How does a nanobody grip a surface where greasy and charged side chains sit close together? This site on a BED-type domain-containing protein offers leucines and aromatic rings to bury, alongside arginines and a lysine that are costly to pull out of water.

The target sequence: MLQINTSKVSRWDQHGREHVVQVQRKGAQRTIRCDTCGWRKNAQFLPWLKAEEHLAEEHQATVDPSAG

The starting nanobody: QVQLQESGGGLVQAGGSLRLSCAASGRDFILLDVGWFRKAPGKEREFVAAIGLDDGGTYYADSVKGRFAFSRDNAKNTVYLQMNSLKPEDTAVYYCVAVFVPATGTPLGDVNFYWGQGTQVTVSS

Structure prediction before any mutation:
């Protein structure tokens, strides 16, 4: 029953810069917005994978939580 | 922390059926979406199907619509993909991916996802 209305995917590029894609639930839609370049997309399923793909392709940001 | 186990793959004749399962295990997580992708030799990994666990919405690639169907057992954090009317072009390693948040996450909680190890499906003509 818990619903997640906001969430994010973060990845770091090879220069140590963080890039964040926000995912927000609006009714039956999930909206995706990249904080780095303003890219937006609506998705009904697996928006977080689309976010990861964008980060890798557009910002070469592929480093995930093990960045610590 | 979260692990996925796929099972149910195997060898089947064209027109046959298989049921794949994807079981998530671990502690203190809330499962959001589960998806299936497949990778065949010489091809890019492609989307097969997805289910949203909080709203029950299901989504299928055009190539599998009407042949594949989700079901789920929320008590076990397990989803099933029933694959009917299988064709040789369905031959691939099938991977599930689970999207989750830690149970102690915030409204802006960090989403994580893991890929399963993959299960081979081979459809002979």
């Amino acid at each position: 029953m818990l619903q997640i209305n906001t969430s994010k995917v973060s990845r770091w590029d090879q220069h140590g810069r963080e890039h964040v894609v926000q995912v927000q639930r609006k009714g039956a839609q999930r909206t995706i917005r990249c904080d780095t370049c303003g890219w937006r997309k609506n998705a009904q399923f697996l928006p977080w994978l689309k976010a990861e793909e964008h980060l890798a392709e557009e910002h070469q940001a592929t480093v995930d939580p093990s960045a610590g | 922390q979260v692990q996925l186990q796929e099972s149910g793959g195997g060898l089947v004749q064209a027109g046959g059926s298989l049921r794949l399962s994807c079981a998530a295990s671990g502690r203190d997580f809330i499962l959001l979406d589960v998806g299936w992708f497949r990778k065949a030799p010489g091809k890019e990994r492609e989307f097969v199907a997805a289910i949203g666990l909080d709203d029950g919405g299901t989504y299928y690639a055009d190539s599998v619509k009407g042949r594949f169907a989700f079901s789920r057992d929320n008590a076990k954090n397990t989803v099933y993909l029933q694959m009917n009317s299988l064709k040789p072009e369905d031959t691939a390693v099938y991977y599930c991916v689970a999207v989750f948040v830690p149970a102690t996450g915030t409204p802006l909680g960090d989403v994580n996802f893991y890929w399963g190890q993959g299960t081979q499906v081979t459809v002979s003509s």

All structures and binding effects here are computed, and none has been tested in an experiment. Residues are numbered sequentially along each chain, not by an antibody scheme. Mutations are always in the binder, whose binding loops are CDR1, CDR2 and CDR3.

## A change in each loop

What happens with aspartate 33 to glutamate, alanine 50 to leucine and proline 107 to isoleucine? The mutant is predicted to impair binding. In the starting design, Asp33 forms a salt bridge with target Arg30, while Ala50 rests against target Phe45 and Leu46. Leucine might crowd that spot, but the mutant has no reliable bound structure to check.

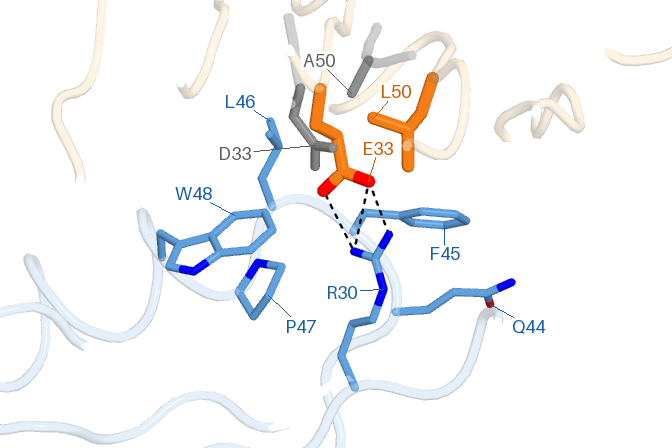
Aspartate 33 to glutamate and alanine 50 to leucine, with old side chains gray, new ones orange, and target residues including Arg30, Phe45 and Leu46 blue. These views use one predicted model apiece and draw its polar contacts as dashes; the description keeps to bonds found in a majority of the models.

## A ring at 33

How about isoleucine 30 to valine, aspartate 33 to tyrosine and leucine 108 to valine? Predicted binding is impaired, and the mutant's placement is uncertain. Tyrosine cannot supply the charge that paired with target Arg30, and valine shortens the side chain that met target Leu2. Either could matter.

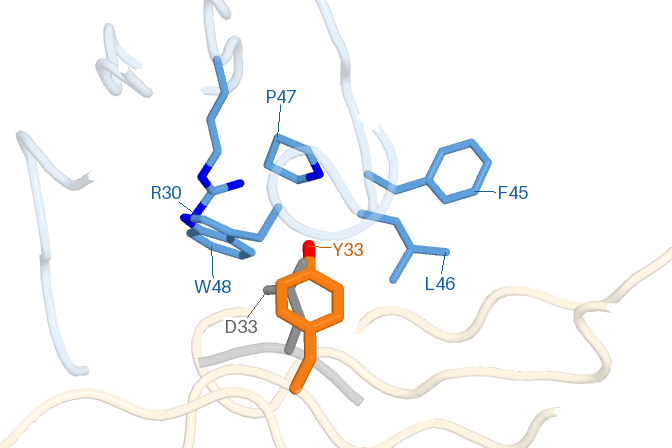
Aspartate 33 to tyrosine, near target Arg30, Leu46 and Trp48.

## Proline in CDR2

What comes of glycine 35 to aspartate, tyrosine 59 to proline, valine 101 to isoleucine and proline 107 to glutamine? Together they are expected to impair binding. Tyr59 lay against target Gln44 and Phe45 and hydrogen-bonded to the former's backbone. Proline has neither its aromatic ring nor its hydroxyl, a plausible cost, though no dependable complex emerges.

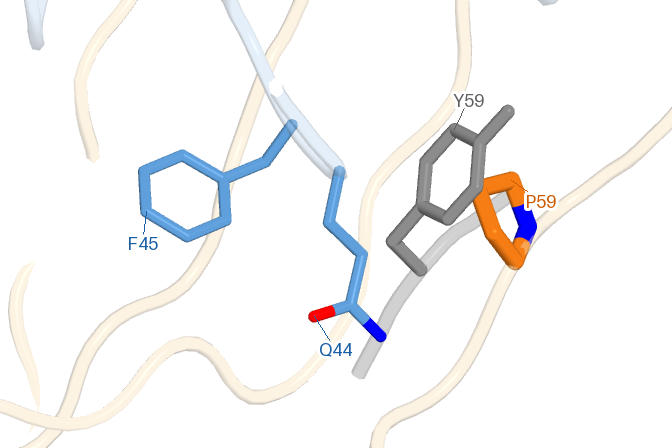
Tyrosine 59 to proline, beside target Gln44 and Phe45.

## More bulk in CDR3

Do valine 97 to isoleucine, valine 101 to isoleucine and asparagine 112 to tyrosine make a difference? Predicted binding is essentially unchanged. Ile97 meets target Leu49 more fully, Ile101 keeps the contact with target Ile4, and Tyr112 reaches target Ser66. The added contact brings no clear benefit, so the starting design remains the current lead.

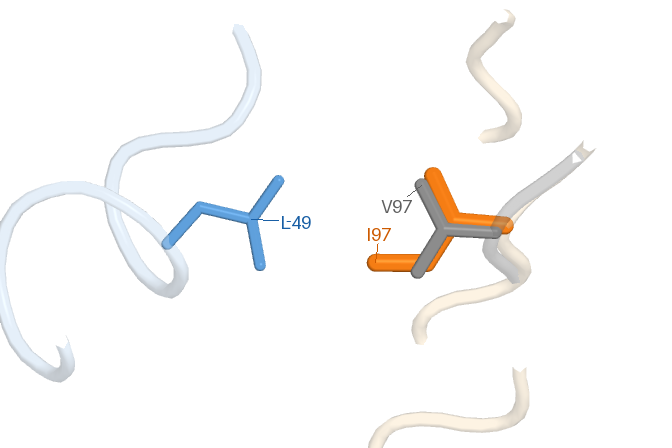
Valine 97 to isoleucine, beside target Leu49.

## Positions 30, 108 and 111

What about isoleucine 30 to tyrosine, leucine 108 to histidine and valine 111 to leucine? These impair modeled binding and leave the docking unresolved. Val111 had touched target Trp48 and shared a backbone hydrogen bond with target Lys8. Valine favors an extended backbone, so it may suit that pairing better than leucine.

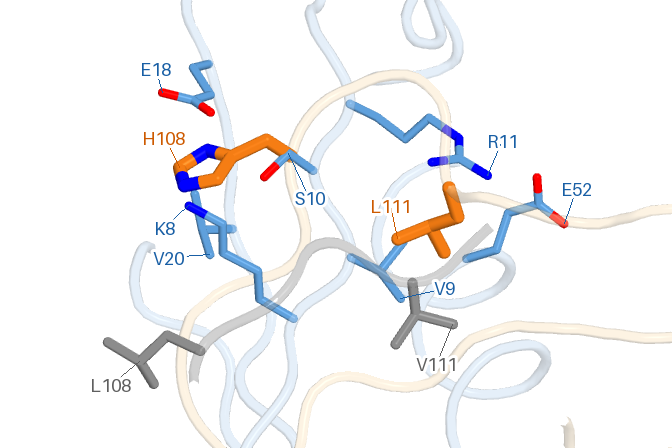
Valine 111 to leucine and leucine 108 to histidine, overlaid on the earlier pose near target Lys8, Val9 and Ser10.

## Positions 110 and 113

How do aspartate 110 to tryptophan and phenylalanine 113 to methionine fare? The pair is predicted to impair binding. It removes both the charge that paired with target Lys8 and the ring that lay on Leu49 and Glu52 of the target's helix. Where the replacements would sit is unclear.

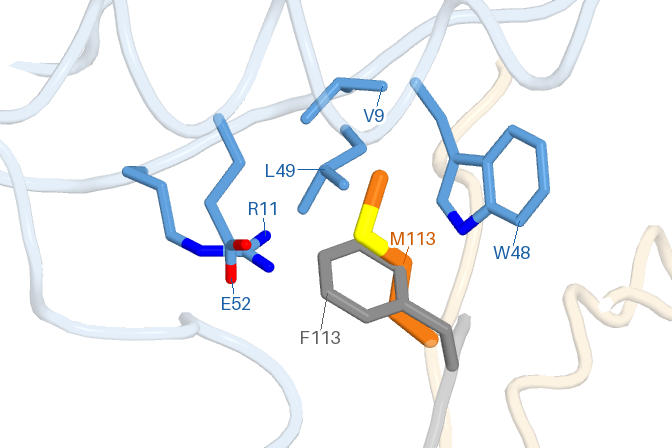
Phenylalanine 113 to methionine, near target Trp48, Leu49 and Glu52.

## Two tyrosines

What follows from glycine 35 to tyrosine and alanine 50 to tyrosine? Computed binding is impaired, with no trustworthy bound arrangement. Gly35 grazed target Leu46, and Ala50 sat against target Phe45 and Leu46. If such small residues already reach the target, there is probably little room for two rings.

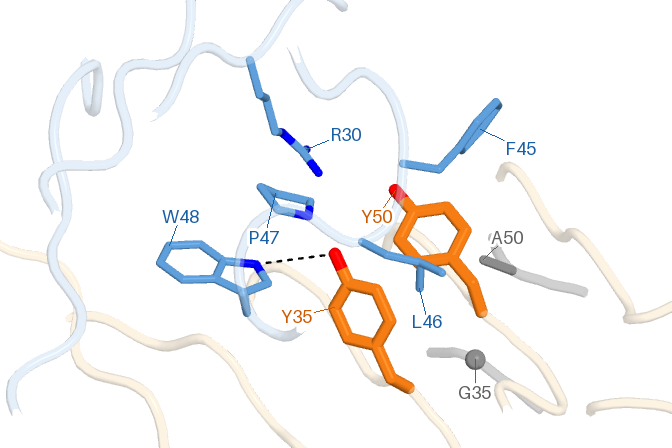
Glycine 35 to tyrosine and alanine 50 to tyrosine, near target Phe45 and Leu46.

## Two phenylalanines and a methionine

Does anything shift with tyrosine 59 to phenylalanine, valine 99 to phenylalanine and leucine 108 to methionine? Predicted binding holds about level, and the current lead stays. Val99 touched only target Trp48, whereas Phe99 also reaches Leu46 and Leu49. Phe59 keeps its packing but loses the hydrogen bond to target Gln44, so gains and losses may cancel.

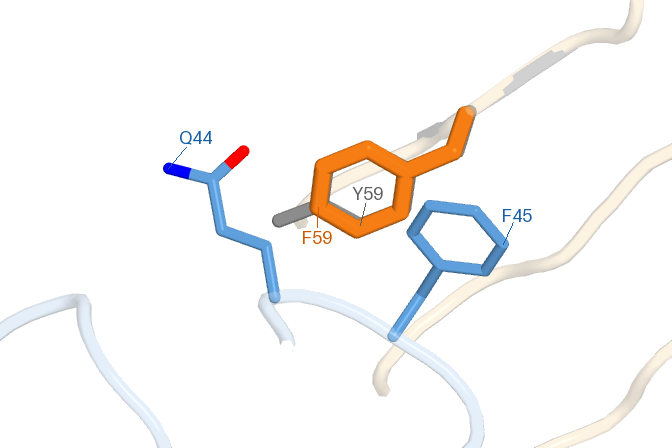
Tyrosine 59 to phenylalanine, beside target Gln44 and Phe45.

## Two tryptophans and a glutamate

What do aspartate 54 to glutamate, tyrosine 59 to tryptophan and phenylalanine 113 to tryptophan do? They are predicted to improve binding, and this mutant becomes the current lead.

Trp113 keeps target Leu49 and Glu52 and adds Val9 and Trp48. Trp59 still covers target Gln44 and Phe45, without the hydrogen bond. Glu54 holds target Arg25 but trades Arg30 for a hydrogen bond to the target's Ile4 backbone. Broader burial may help, though no mutation can be credited alone.

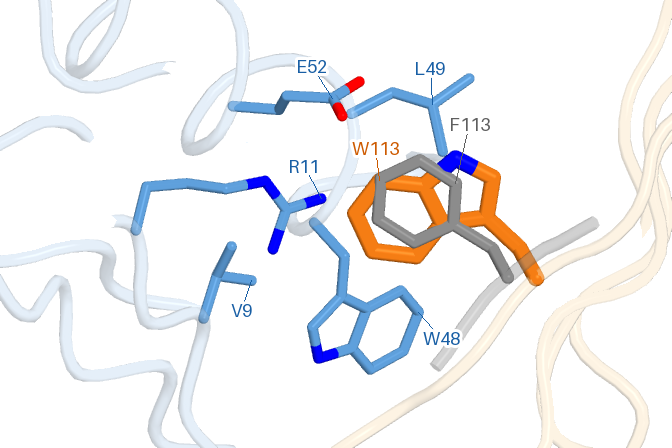
Phenylalanine 113 to tryptophan, among target Val9, Trp48, Leu49 and Glu52.

## Aromatics in CDR1

What is the effect of isoleucine 30 to tyrosine with leucine 32 to phenylalanine? Binding is predicted to be severely impaired, and no convincing complex forms in the model. Ile30 nestled against target Leu2 and Ile4, and Leu32 against target Ile4 and Trp48. Flat, rigid rings may fit this patch poorly.

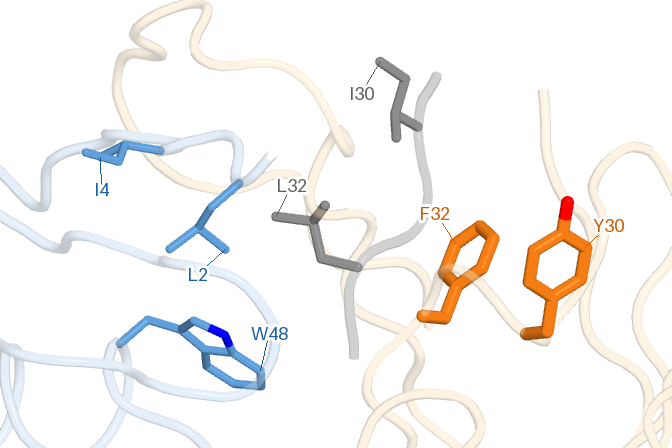
Leucine 32 to phenylalanine and isoleucine 30 to tyrosine, near target Leu2, Ile4 and Trp48.

## Rings and charges

How does the binder take isoleucine 30 to phenylalanine, aspartate 33 to glutamate, glycine 109 to tryptophan and tryptophan 113 to arginine? The set greatly impairs predicted binding. With the geometry uncertain, one suspect is Arg113, which puts a charge where a ring covered target Val9, Trp48 and Leu49. Another is the bulk replacing Gly109, which brushed target Ser7 and Lys8.

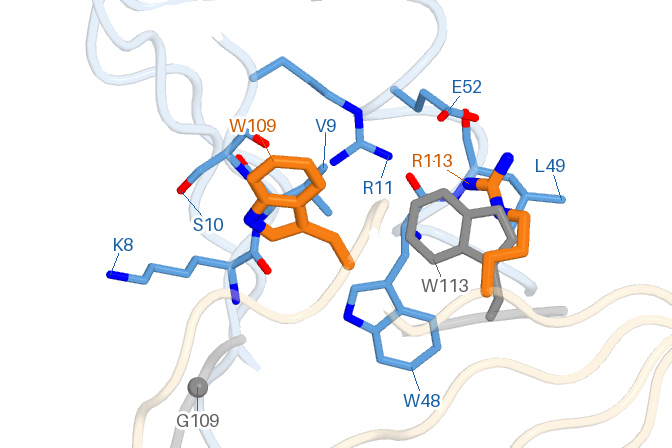
Tryptophan 113 to arginine and glycine 109 to tryptophan, overlaid on the earlier pose near target Lys8, Trp48 and Leu49.

## Polar substitutions

And aspartate 33 to glutamine, glycine 109 to glutamine, aspartate 110 to glutamate and valine 111 to histidine? These are expected to impair binding sharply. Position 33 loses its charge opposite target Arg30, and a polar ring replaces the valine on target Trp48. Both are only possible causes, since the mutant cannot be placed reliably.

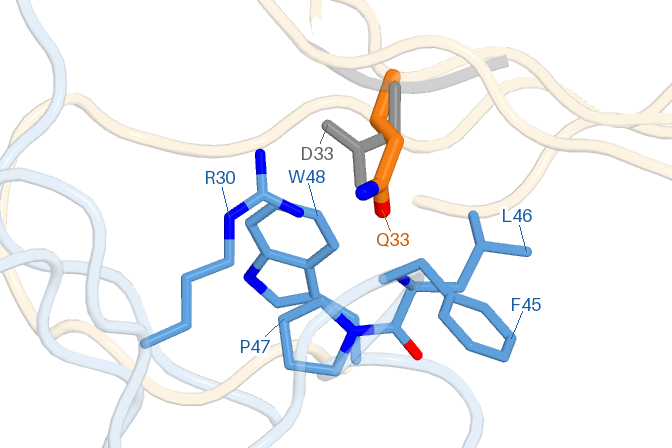
Aspartate 33 to glutamine, overlaid on the earlier pose near target Arg30, Leu46 and Trp48.

## Arginine in CDR2

Where do glycine 52 to arginine, glutamate 54 to aspartate, valine 99 to phenylalanine and aspartate 110 to glutamine take the design? They improve predicted binding, and all four pass into the current lead.

Gly52 only skimmed target Arg30. Arg52 hydrogen-bonds to the backbones of target Ala28 and Gln44, though it approaches the like charges of Arg25 and Arg30. Binder Asp54 and Asp55 both pair with target Arg25, perhaps offsetting that repulsion. Phe99 spreads over target Leu46, Trp48 and Leu49, while Gln110 makes only glancing contact.

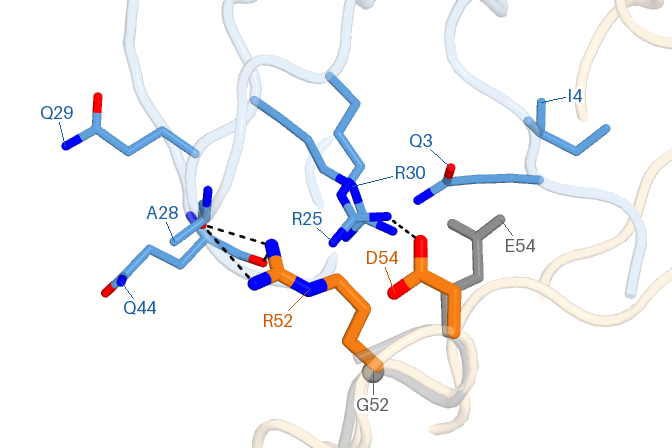
Glycine 52 to arginine and glutamate 54 to aspartate, near target Arg25, Ala28, Arg30 and Gln44.

## Longer chains at 32 and 54

What results from leucine 32 to methionine and aspartate 54 to glutamate? Modeled binding is heavily impaired, with no settled docking. Leu32 had bridged target Ile4 and Trp48, and Asp54 paired with target Arg25. An earlier lead carried Glu54, so either methionine fits poorly or glutamate no longer suits its surroundings, or both.

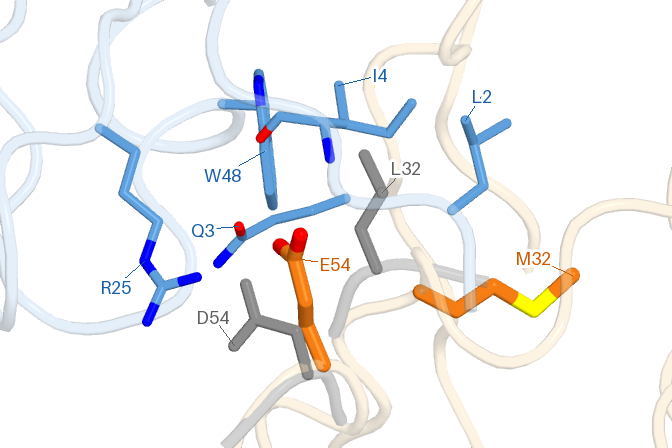
Aspartate 54 to glutamate and leucine 32 to methionine, overlaid on the earlier pose near target Ile4, Arg25 and Trp48.

## Longer chains at 33 and 112

What about aspartate 33 to glutamate with asparagine 112 to tyrosine? The pair is predicted to improve binding greatly and joins the current lead.

Glu33 keeps the hydrogen bond to the target's Leu46 backbone and gains contact with Phe45, but releases target Arg30, which now pairs with binder Asp54. Binder Arg52 loses its hydrogen bond to target Ala28 and no longer sits near Arg25. Tyr112 merely grazes target Ser66. Better-arranged charges may explain the gain. Both mutations appeared in earlier mutants that brought no predicted benefit, so context seems to matter.

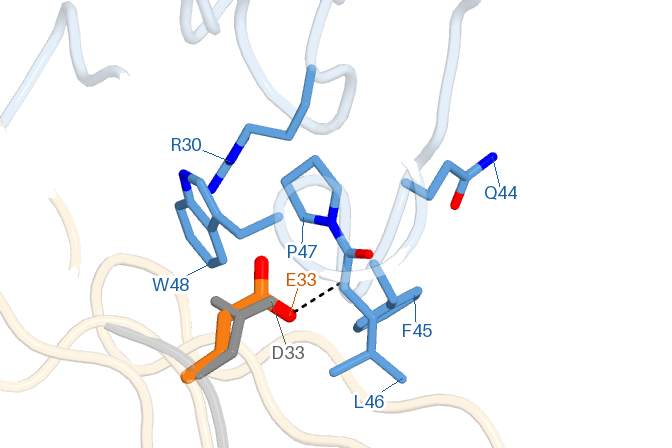
Aspartate 33 to glutamate, near target Arg30, Phe45, Leu46 and Trp48.

## Across CDR2 and CDR3

How do aspartate 54 to glutamate, threonine 58 to alanine, proline 107 to asparagine and valine 111 to isoleucine perform? They impair computed binding and are left behind. Glu54 loses target Arg30 to binder Glu33. Ile111 reaches target Ile4 but lacks the backbone hydrogen bond to Lys8, and binder Leu32 leaves target Trp48. Small additions may be enough to unsettle neighboring contacts.

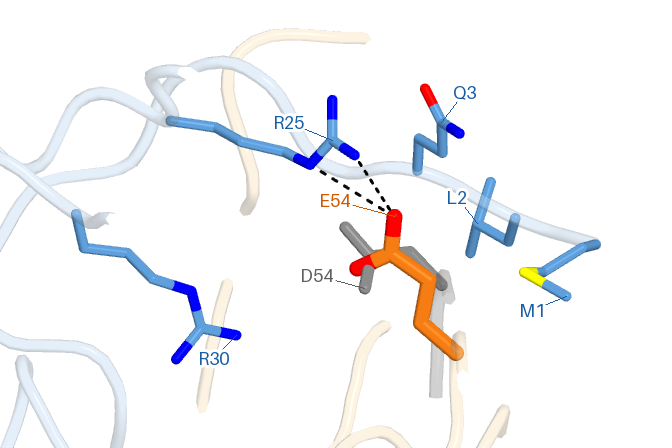
Aspartate 54 to glutamate, near target Gln3, Arg25 and Arg30.

## Aliphatic residues in CDR3

What happens with proline 102 to leucine, threonine 106 to alanine and tryptophan 113 to isoleucine? Binding is predicted to improve, making this the current lead. Ile113 gives up target Val9 but retains Trp48, Leu49 and Glu52, while Leu102 and Ala106 make no lasting target contact. Binder Gln110 and Tyr112 now meet target Pro65, hinting that the loop has resettled, though the contacts do not fully explain the gain.

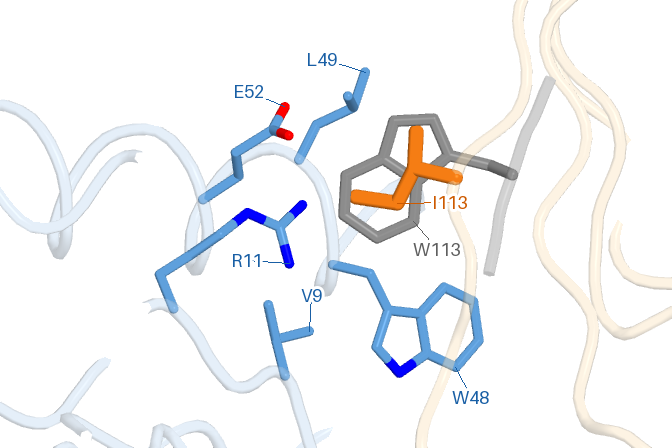
Tryptophan 113 to isoleucine, near target Val9, Trp48, Leu49 and Glu52.

## What this target wants

That last mutant is the best overall, with a confidently modeled interface and predicted binding far better than at the start.

Its sequence: QVQLQESGGGLVQAGGSLRLSCAASGRDFILLEVGWFRKAPGKEREFVAAIRLDDGGTWYADSVKGRFAFSRDNAKNTVYLQMNSLKPEDTAVYYCVAFFVLATGAPLGQVYIYWGQGTQVTVSS

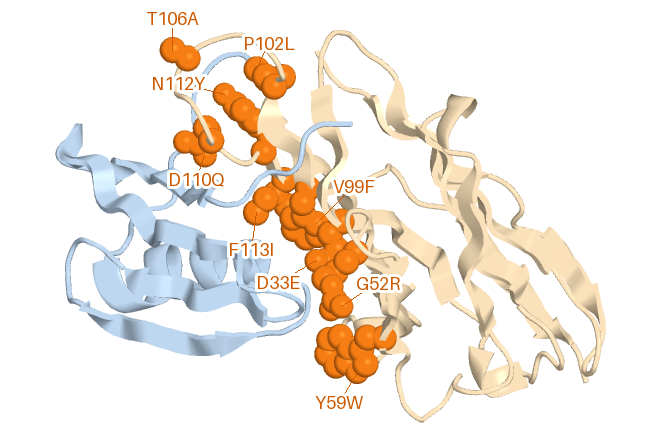
The final complex, with the target pale blue, the binder pale orange and side chains that differ from the start as orange spheres.

The predictions favor a hydrophobic cover over target Phe45, Leu46, Trp48 and Leu49. The binder supplies it through Ala50, Trp59, Phe99 and Ile113, backed by framework Phe37, Phe47 and Trp115. Every lead keeps an aromatic ring at 59, while 113 accepts a ring or isoleucine. Branched aliphatic residues at binder positions 30, 32 and 101 cover target Leu2 and Ile4, and Val111 combines contact with target Trp48 and backbone pairing with target Lys8.

Around that core, the models favor aspartate at binder position 54 facing target Arg25 and Arg30, and an acid at 33 bonding to the target's Leu46 backbone. In the best design that acid is glutamate, accompanied by binder Arg52 reaching the target's Gln44 backbone.

The predictions argue against bulk at binder positions 35 and 50, rings at 30 and 32, a neutral residue at 33, proline at 59, arginine at 113 and replacing Val111. Each of those changes came with other mutations, so treat them as cautions whose individual effects remain unknown.